The target was a protein from Planosporangium mesophilum annotated as an antibiotic biosynthesis monooxygenase, and the sequence used may be just one domain of it.

Target sequence: MTGVTTPTGRDHDLLTIIAALRAKPGKEQQLRQAAEAVVEPTRHEEGCIAYHLHQAIDDPTVFYFYENWAGPEALDAHMKTPHFQNFVATANDLLAGPIDIQRLRRIT

The site combined a helical face (Leu75, Met79, Phe84, Gln85, Val88, Asn92 and Asp93), a loop from Leu95 to Ile99, a strand from Asp100 to Arg103, and Lys24 on another loop. The binder was a 116-residue nanobody, numbered here straight along the chain rather than by an antibody scheme.

Starting nanobody: EVQLVESGGGLVQAGGSLRLSCAASGSISDDDIVGWYRQAPGKQRVVVASILFDIIFYYSNSVKGRFTISRDNAKNTVYLQMNSLKPEDTAVYYCWLKDEDNRNYWGQGTQVTVSS

Predicted starting complex, target first:
Amino acid sequence: MTGVTTPTGRDHDLLTIIAALRAKPGKEQQLRQAAEAVVEPTRHEEGCIAYHLHQAIDDPTVFYFYENWAGPEALDAHMKTPHFQNFVATANDLLAGPIDIQRLRRIT
Amino acid sequence: EVQLVESGGGLVQAGGSLRLSCAASGSISDDDIVGWYRQAPGKQRVVVASILFDIIFYYSNSVKGRFTISRDNAKNTVYLQMNSLKPEDTAVYYCWLKDEDNRNYWGQGTQVTVSS
């Protein structure tokens, strides 16, 4: 065993989030607009390293946020921001189910 | 392994209220997604409500405005306050938790019966 578990360190210490959102049929554009609006304020948060919105190529109702945070404290702070809370309040009427969140540790 | 045990179900008249509780055998973290599903006779289990970080809420349209999910992490307990109950709310209600390792846990269910 060597002590070289994280030679670049910072990338392996990141908290990566993949959040999947599914819009109700016919609400795709409204959900997209709400999700787009949260992106720029989020990128200005301390501890936000990456924040990108995607739409599934084969299903216009499905959206993904790909997120990198400096650590779980940064994600906790993000969840309390007015822009995120406003997004959630708006999205609540547009979602077909709970947001699916996957937490990942970056290996490479 | 987390064990989930629901309680608080029963028979109630339409328009009435019930509060369901879900006790977890281990600690519930703010990072866990917790929620309630229900299954009416002959139907699929469907989501009722969920909560993450005490600020990310989902409610199905059929219960929005009538039901409130909450949790008390100090007591390792999740609640569902059910107001203005309707016969259509009759179902077995299941507690659900998804942990930080993306594992899903389910309780055994508690029966709620709403009579007209």
């Amino acid at each position: 065993m060597t002590g070289v578990t994280t030679p670049t360190g910072r990338d392996h210490d990141l908290l990566t989030i993949i959040a999947a959102l599914r819009a109700k049929p016919g609400k795709e554009q409204q959900l997209r607009q709400a999700a787009e609006a949260v992106v720029e304020p989020t990128r200005h948060e301390e501890g936000c390293i990456a924040y990108h919105l995607h739409q599934a190529i084969d299903d216009p109702t499905v959206f993904y946020f790909y997120e990198n945070w400096a650590g779980p404290e940064a994600l906790d702070a993000h969840m309390k921001t007015p822009h995120f809370q406003n997004f959630v309040a708006t999205a609540n009427d547009l979602l077909a189910g709970p947001i699916d969140i996957q937490r990942l540790r970056r290996i490479t | 392994e987390v064990q989930l045990v629901e309680s608080g179900g029963g028979l109630v008249q339409a328009g009435g209220s019930l509060r369901l509780s879900c006790a977890a055998s281990g600690s519930i973290s703010d990072d866990d997604i917790v929620g309630w599903y229900r299954q009416a006779p002959g139907k699929q289990r469907v989501v009722v409500a969920s909560i993450l970080f005490d600020i990310i809420f989902y409610y199905s349209n059929s219960v929005k405005g009538r039901f409130t999910i909450s949790r008390d992490n100090a007591k390792n307990t999740v609640y569902l306050q059910m107001n203005s109950l309707k016969p259509e709310d009759t179902a077995v209600y299941y507690c659900w938790l998804k942990d930080e390792d993306n594992r899903n846990y389910w309780g055994q269910g508690t029966q709620v019966t709403v009579s007209s």

At the start, the nanobody's CDR2 laid hydrophobic side chains across the target's helices, loop and strand, while CDR1, CDR3 and the framework added polar contacts. Each variant was compared with the parent sequence, meaning the best design up to that point. Every structure and outcome here came from computer prediction, not from an assay. Mutations always refer to the nanobody, and their contact partners to the target.

The first variant was Ile55→Leu/Tyr58→Gly, both in CDR2. Ile55 had rested against Met79, and Tyr58 against Gly97 and Pro98. With these mutations, predicted affinity fell. No reliable binding pose emerged, so the new contacts were unknown. Glycine removes the whole ring that covered the loop, which seemed the likelier cost, but the two changes could not be separated.

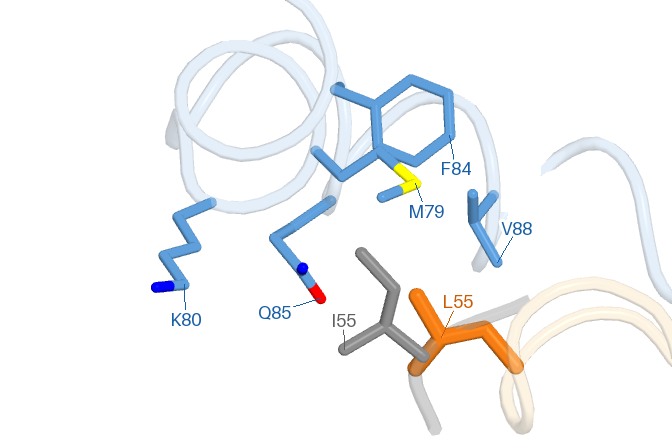
Ile55→Leu near Met79, Phe84 and Val88, with the old side chain in gray, the new one in orange and target residues in blue. Throughout, dashed lines are the polar contacts of just the one model drawn; the discussion ignores those that don't recur across predictions.

Next came Asp31→Asn/Ile33→Asp/Tyr58→Met/Asn104→Glu. In CDR1, Asp31 had a backbone hydrogen bond with Arg103, and Ile33 grazed Ile99 and Ile101. Tyr58 lay on the loop, while Asn104 in CDR3 had no lasting partner. The set was a predicted loss for binding, and the nanobody could not be placed with confidence. A charge beside two isoleucines and the loss of the aromatic ring were both plausible causes.

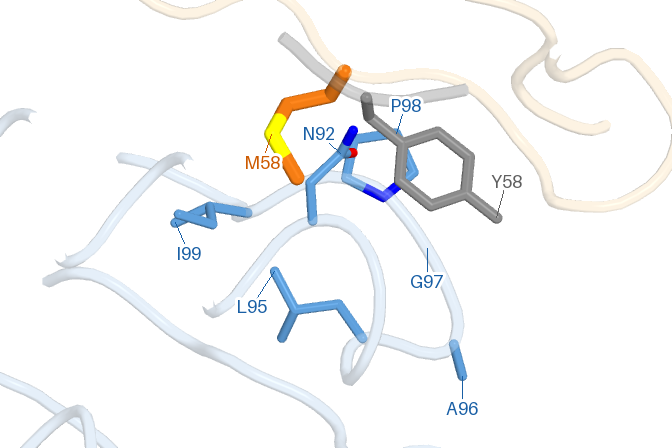
Tyr58→Met beside the target's Asn92 and Leu95 to Ile99.

Lys98→Gln changed the CDR3 residue that formed a salt bridge with the target's Asp100. In terms of predicted binding, it was a step backward from the parent sequence. The pose became uncertain. Glutamine can hydrogen-bond but has no charge, so the ion pair probably mattered to the interface as it then stood.

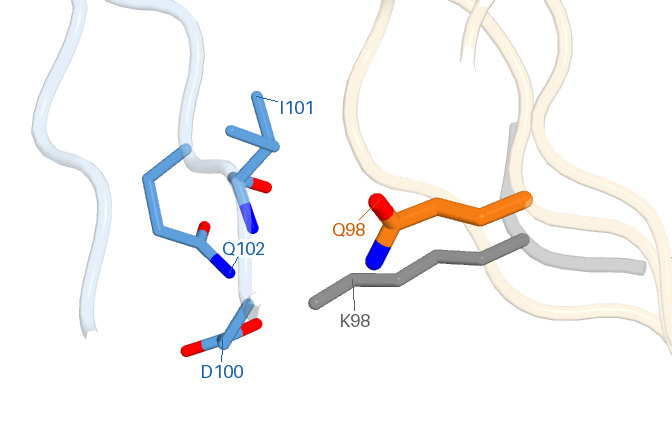
Lys98→Gln beside the target's Asp100, Ile101 and Gln102.

Ser50→Lys/Phe53→Trp/Ile55→Leu/Ile56→Arg rewrote much of CDR2. Ser50 had only brushed Pro98, Phe53 and Ile55 had leaned on Met79, and Ile56 had sat against Met79, Phe84 and Val88. For this variant, computed binding was much lower, with no trustworthy pose. It put two long, charged side chains at a largely nonpolar surface, which may have been the trouble, although no one mutation could be blamed.

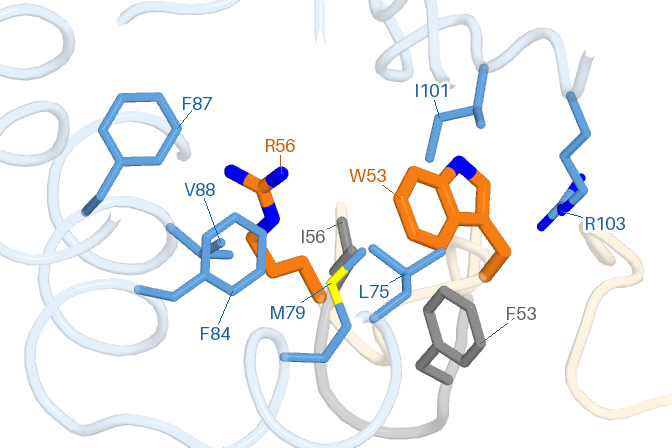
Ile56→Arg and Phe53→Trp laid onto the parent's pose, near Leu75, Met79, Phe84, Val88 and Ile101.

Tyr58→Lys replaced the ring on Gly97 and Pro98 and changed nothing else. Taken on its own, it appeared to disfavor binding strongly in the prediction. The complex had no well-defined arrangement. Glycine and proline offer a surface suited to a flat ring, and a flexible, charged chain was presumably a poor substitute.

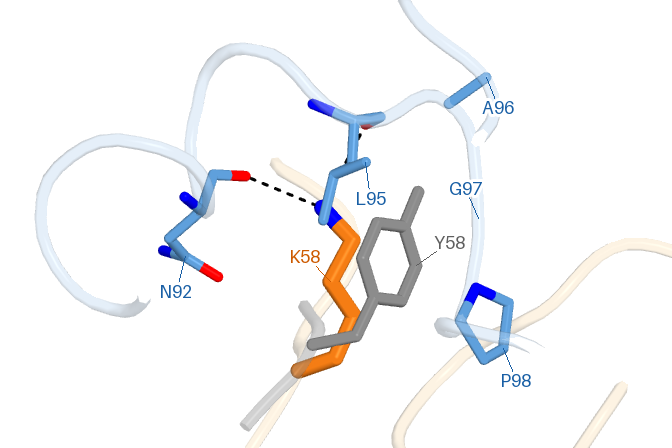
Tyr58→Lys facing Asn92, Leu95, Ala96, Gly97 and Pro98.

Glu100→Thr altered a CDR3 residue that had made only glancing contact with Arg103. This nanobody was predicted to bind about as strongly as the parent sequence, which was retained. Thr100 packed against Arg103, but the nanobody's Asn102 lost its hydrogen bond to Gln102. The gain and the loss may have cancelled.

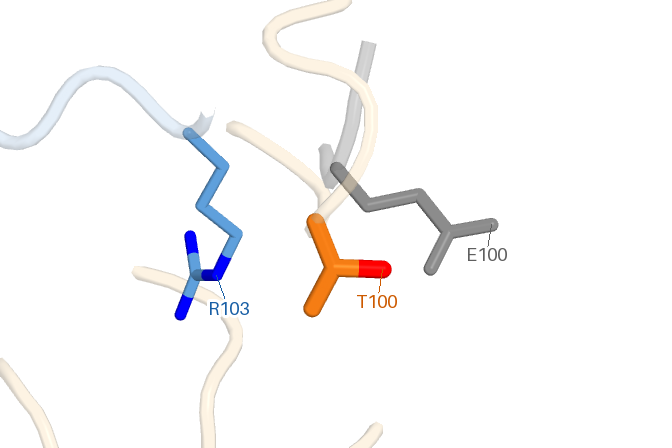
Glu100→Thr next to the target's Arg103.

Asp30→Ser modified a CDR1 position with no regular partner on the target. Predicted affinity held roughly steady, and the mutation was not carried forward. Serine found no partner either, as might be expected for a position outside the interface.

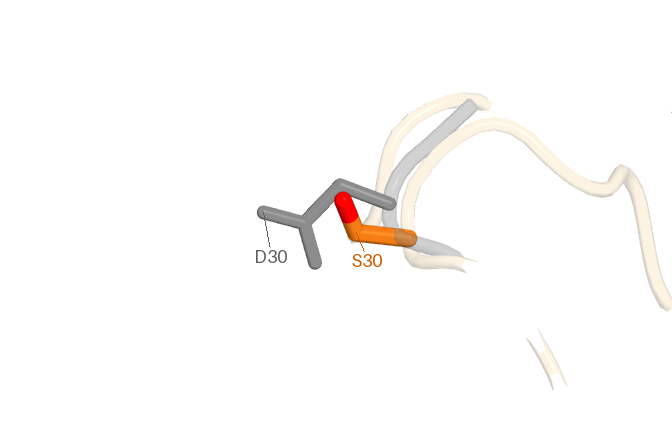
Asp30→Ser, with no target residue close enough to draw.

Asp31→Glu/Phe53→Ser/Tyr58→Ala/Tyr59→Phe involved the backbone bond to Arg103, the rings on Met79 and on Gly97 and Pro98, and Tyr59's light touch on Asn92. The combination was a computed loss for binding. No dependable pose was found. Trading two contacting rings for small side chains probably removed too much packing, though the individual effects were unresolved.

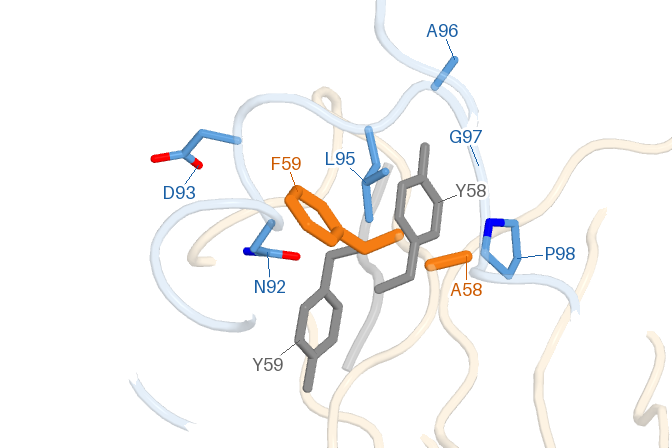
Tyr58→Ala and Tyr59→Phe laid onto the parent's pose, near Asn92, Asp93 and Leu95 to Pro98.

Ile56→Val/Tyr58→Ile changed the residue on Met79, Phe84 and Val88 together with the one on Gly97 and Pro98. For predicted binding, this was a long step backward from the parent sequence, and the docking was unreliable. Both replacements were hydrophobic but smaller, suggesting that size and shape mattered as well as a nonpolar character.

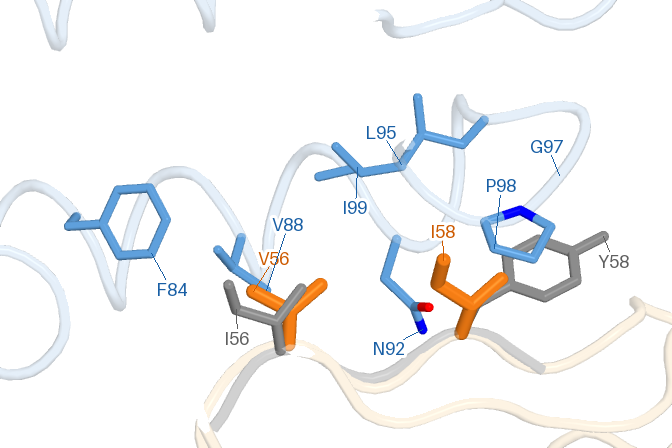
Tyr58→Ile and Ile56→Val laid onto the parent's pose, near Phe84, Val88, Asn92, Gly97 and Pro98.

In Ile33→Leu/Ile56→Arg, the first position had skimmed Ile99 and Ile101, and the second had packed into the helical patch around Phe84. Modelled binding was far lower. The nanobody again had no convincing placement. Arginine was the stronger suspect, since burying a charge among methionine, phenylalanine and valine is costly, but it was not tested alone.

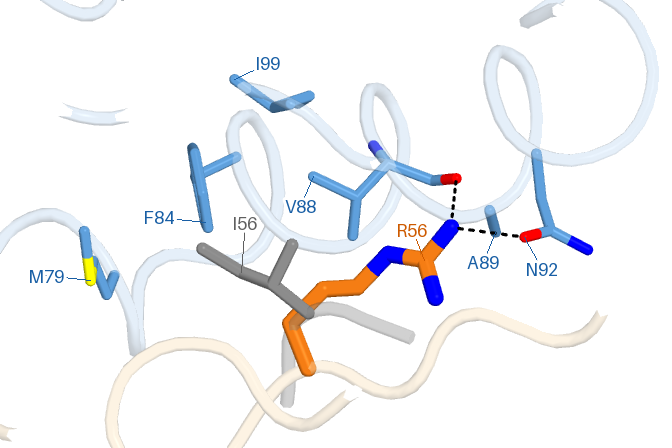
Ile56→Arg near Met79, Phe84, Val88 and Asn92.

Leu52→His/Tyr58→Leu replaced CDR2's contact with Ile101 and its ring over Gly97 and Pro98. Together, the mutations appeared to disfavor predicted binding heavily. With no credible pose to inspect, the reason was an inference: histidine is a polar partner for isoleucine, leucine lacks a flat face, and either could have hurt.

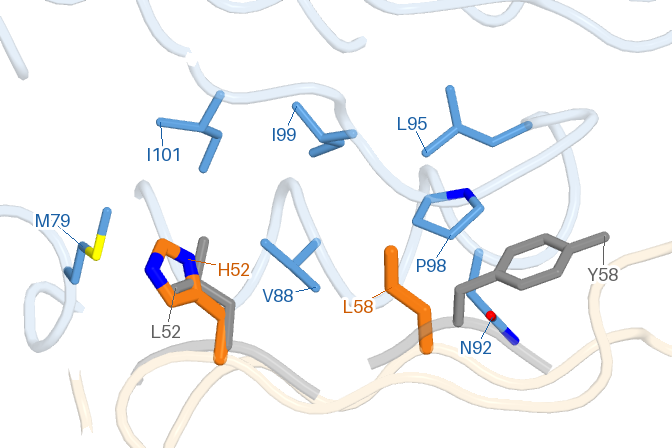
Tyr58→Leu and Leu52→His near Met79, Val88, Pro98, Ile99 and Ile101.

Ser50→Tyr enlarged a CDR2 residue that just reached Pro98. This variant was predicted to bind much more weakly than the parent sequence. Its pose was unresolved. The likely explanation was lack of room, with a bulky ring crowding either the target's loop or the neighboring nanobody side chains.

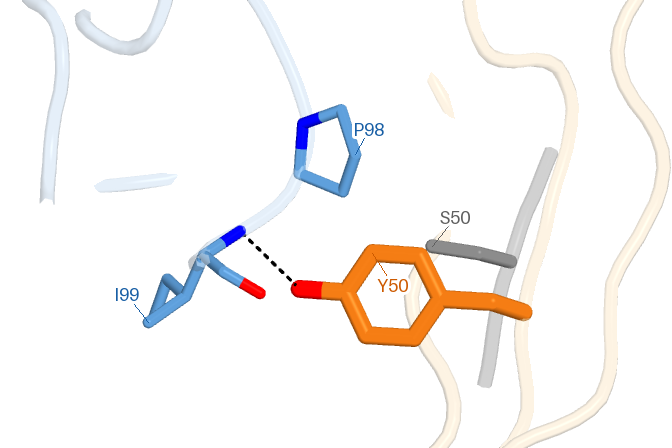
Ser50→Tyr beside Pro98 and Ile99.

Tyr58→Trp exchanged the ring on Gly97 and Pro98 for another aromatic. Predicted affinity rose, and this variant became the parent sequence. Trp58 kept those contacts, extended them to Asn92, Leu95 and Ala96, and hydrogen-bonded to the backbone of Asn92. An indole offers a broader flat surface along with an NH donor, which apparently suited a loop with accessible backbone. The mutation came alone, so the gain could be credited to it.

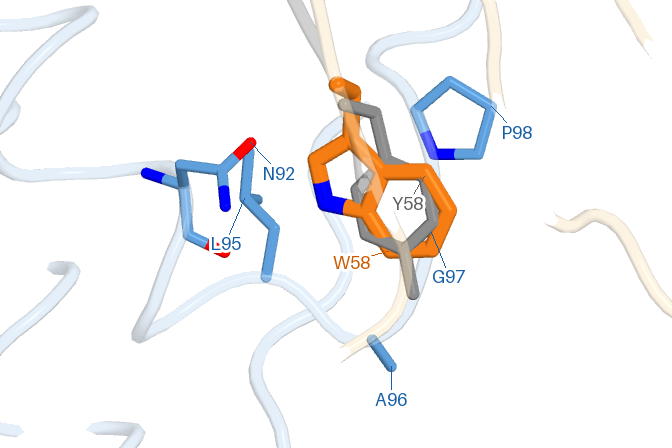
Tyr58→Trp with Asn92, Leu95, Ala96, Gly97 and Pro98.

On that background came Ile33→Leu/Asp54→Gly/Glu100→Thr/Asn104→Gln. Ile33 now packed against Ile101 and Glu100 grazed Arg103, while Asp54 and Asn104 had no consistent partners. The set was a predicted gain for binding, and all four mutations were carried forward. Thr100 packed on Arg103, Leu33 only brushed Ile99, and Gly54 and Gln104 stayed out of steady contact. These contacts did not really explain the gain, especially as Glu100→Thr alone had been neutral earlier. Leu33 was at least tolerated here, which added to the suspicion of Arg56 in their earlier pairing.

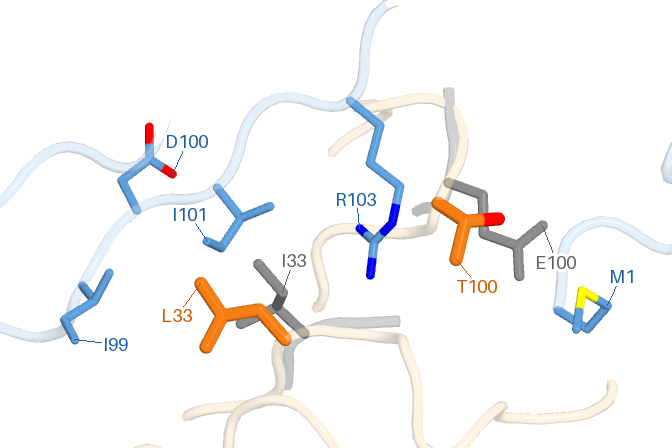
Glu100→Thr and Ile33→Leu near the target's Ile99, Asp100, Ile101 and Arg103.

Phe53→Leu/Lys98→Gln followed. In this parent, Phe53 touched Leu75, Met79 and Ile101, and Lys98 had both its salt bridge to Asp100 and a hydrogen bond to the backbone of Ile101. In terms of computed binding, the pair was neither a clear gain nor a clear loss, so the parent sequence stayed.

Leu53 kept Met79 and Ile101 but lost Leu75, and Gln98 kept only the hydrogen bond. Elsewhere, Leu33 picked up Ile101 and Ile55 picked up Phe84, while the nanobody's Lys64 came near the like-charged Lys24. Since Lys98→Gln alone had hurt the starting design, the salt bridge's value seemed to depend on context. The improved interface or the accompanying Leu53 may have made up for it.

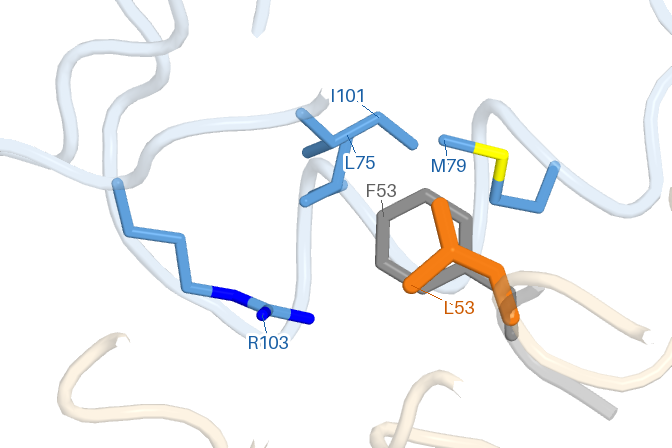
Phe53→Leu near Leu75, Met79, Ile101 and Arg103.

Trp58→Asn replaced the indole that covered Asn92 and Leu95 through Pro98, whose backbone hydrogen bond in this parent went to Leu95. Predicted binding was much lower, and no secure pose remained. Asparagine can also donate a hydrogen bond, so that ability alone was evidently insufficient without the ring's reach and surface.

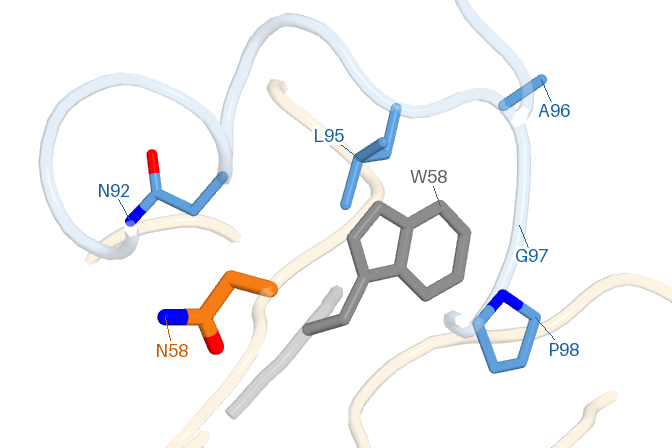
Trp58→Asn facing Asn92 and Leu95 to Pro98.

Trp58→Ser changed the same residue, with the same packing and bond to Leu95 at stake. Taken on its own, it appeared to disfavor binding strongly, and the prediction gave no firm placement. A small hydroxyl side chain would probably leave the loop uncovered, in keeping with the poorer results of every variant lacking an aromatic here.

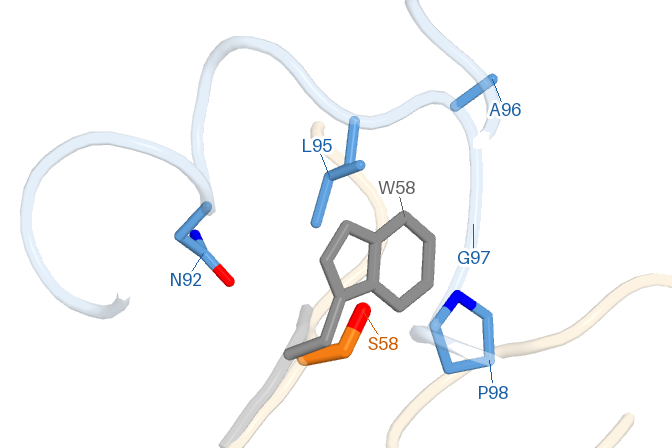
Trp58→Ser laid onto the parent's pose, near Asn92 and Leu95 to Pro98.

Asp31→Ile/Asp101→Tyr changed one aspartate each in CDR1 and CDR3. Asp31 had its backbone hydrogen bond with Arg103 but also sat near the target's like-charged Asp76, and Asp101 had no stable partner. This nanobody was predicted to bind much more strongly than the parent sequence, and both mutations were kept.

Neither new side chain made steady contact. Instead, the nanobody's Asp32 gained a salt bridge to Arg103 and packing on Ile101, and Leu33 settled against Asp100. Removing the repulsion may have let CDR1 reseat itself, although the tyrosine's share was unknown. The earlier Asn31 and Glu31 variants had also lost Tyr58, so they offered no clean comparison.

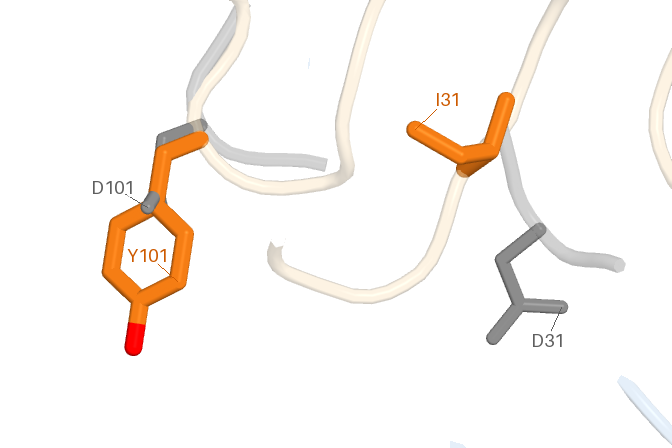
Asp31→Ile and Asp101→Tyr, with the earlier nanobody laid onto the new pose and no target residue close enough to draw.

That variant was the best overall, with a confidently modelled interface and far better predicted binding than the start. It carried Asp31→Ile/Ile33→Leu/Asp54→Gly/Tyr58→Trp/Glu100→Thr/Asp101→Tyr/Asn104→Gln.

Final nanobody: EVQLVESGGGLVQAGGSLRLSCAASGSISDIDLVGWYRQAPGKQRVVVASILFGIIFWYSNSVKGRFTISRDNAKNTVYLQMNSLKPEDTAVYYCWLKDTYNRQYWGQGTQVTVSS

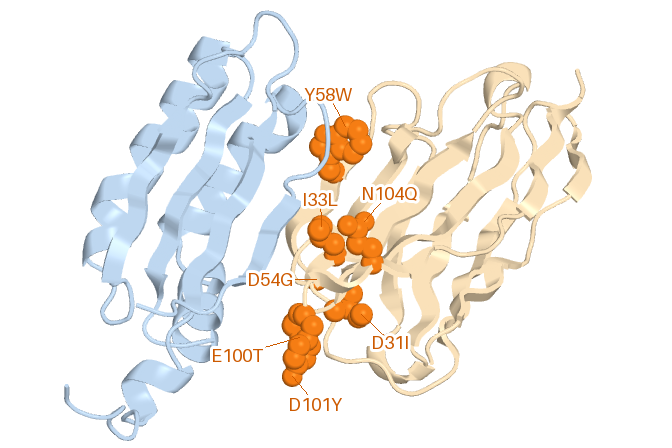
The whole final complex, with the target in pale blue, the nanobody in pale orange and side chains that differ from the start as orange spheres.

What the predictions favored most clearly was a large aromatic at nanobody position 58, with tryptophan the best tried, lying over Ala96, Gly97 and Pro98 and bonding to the target's backbone. Beside it, the preferred designs kept CDR2's hydrophobic residues: Leu52 on Ile99 and Ile101, Phe53 on Leu75, Met79 and Ile101, Ile55 on Met79, and Ile56 on Phe84 and Val88. That evidence came from combined mutations, and leucine at 53 was tolerated in one pairing. Position 50, next to Pro98, did best left as a small serine.

Around this core, the best model paired the nanobody's Asp32 with Arg103, Lys64 with Asp93 and Lys98 with Asp100, though the last was dispensable in one variant. Asn61 hydrogen-bonded to Lys24, Asn102 to Gln102 and the backbone of Arg103, and Thr100 packed on Arg103. The predictions argued against small, aliphatic or charged residues at 58 and against bulk at 50. More tentatively, they also disfavored a charge in the hydrophobic patch at 56 and an acidic residue at 31, close to the target's Asp76.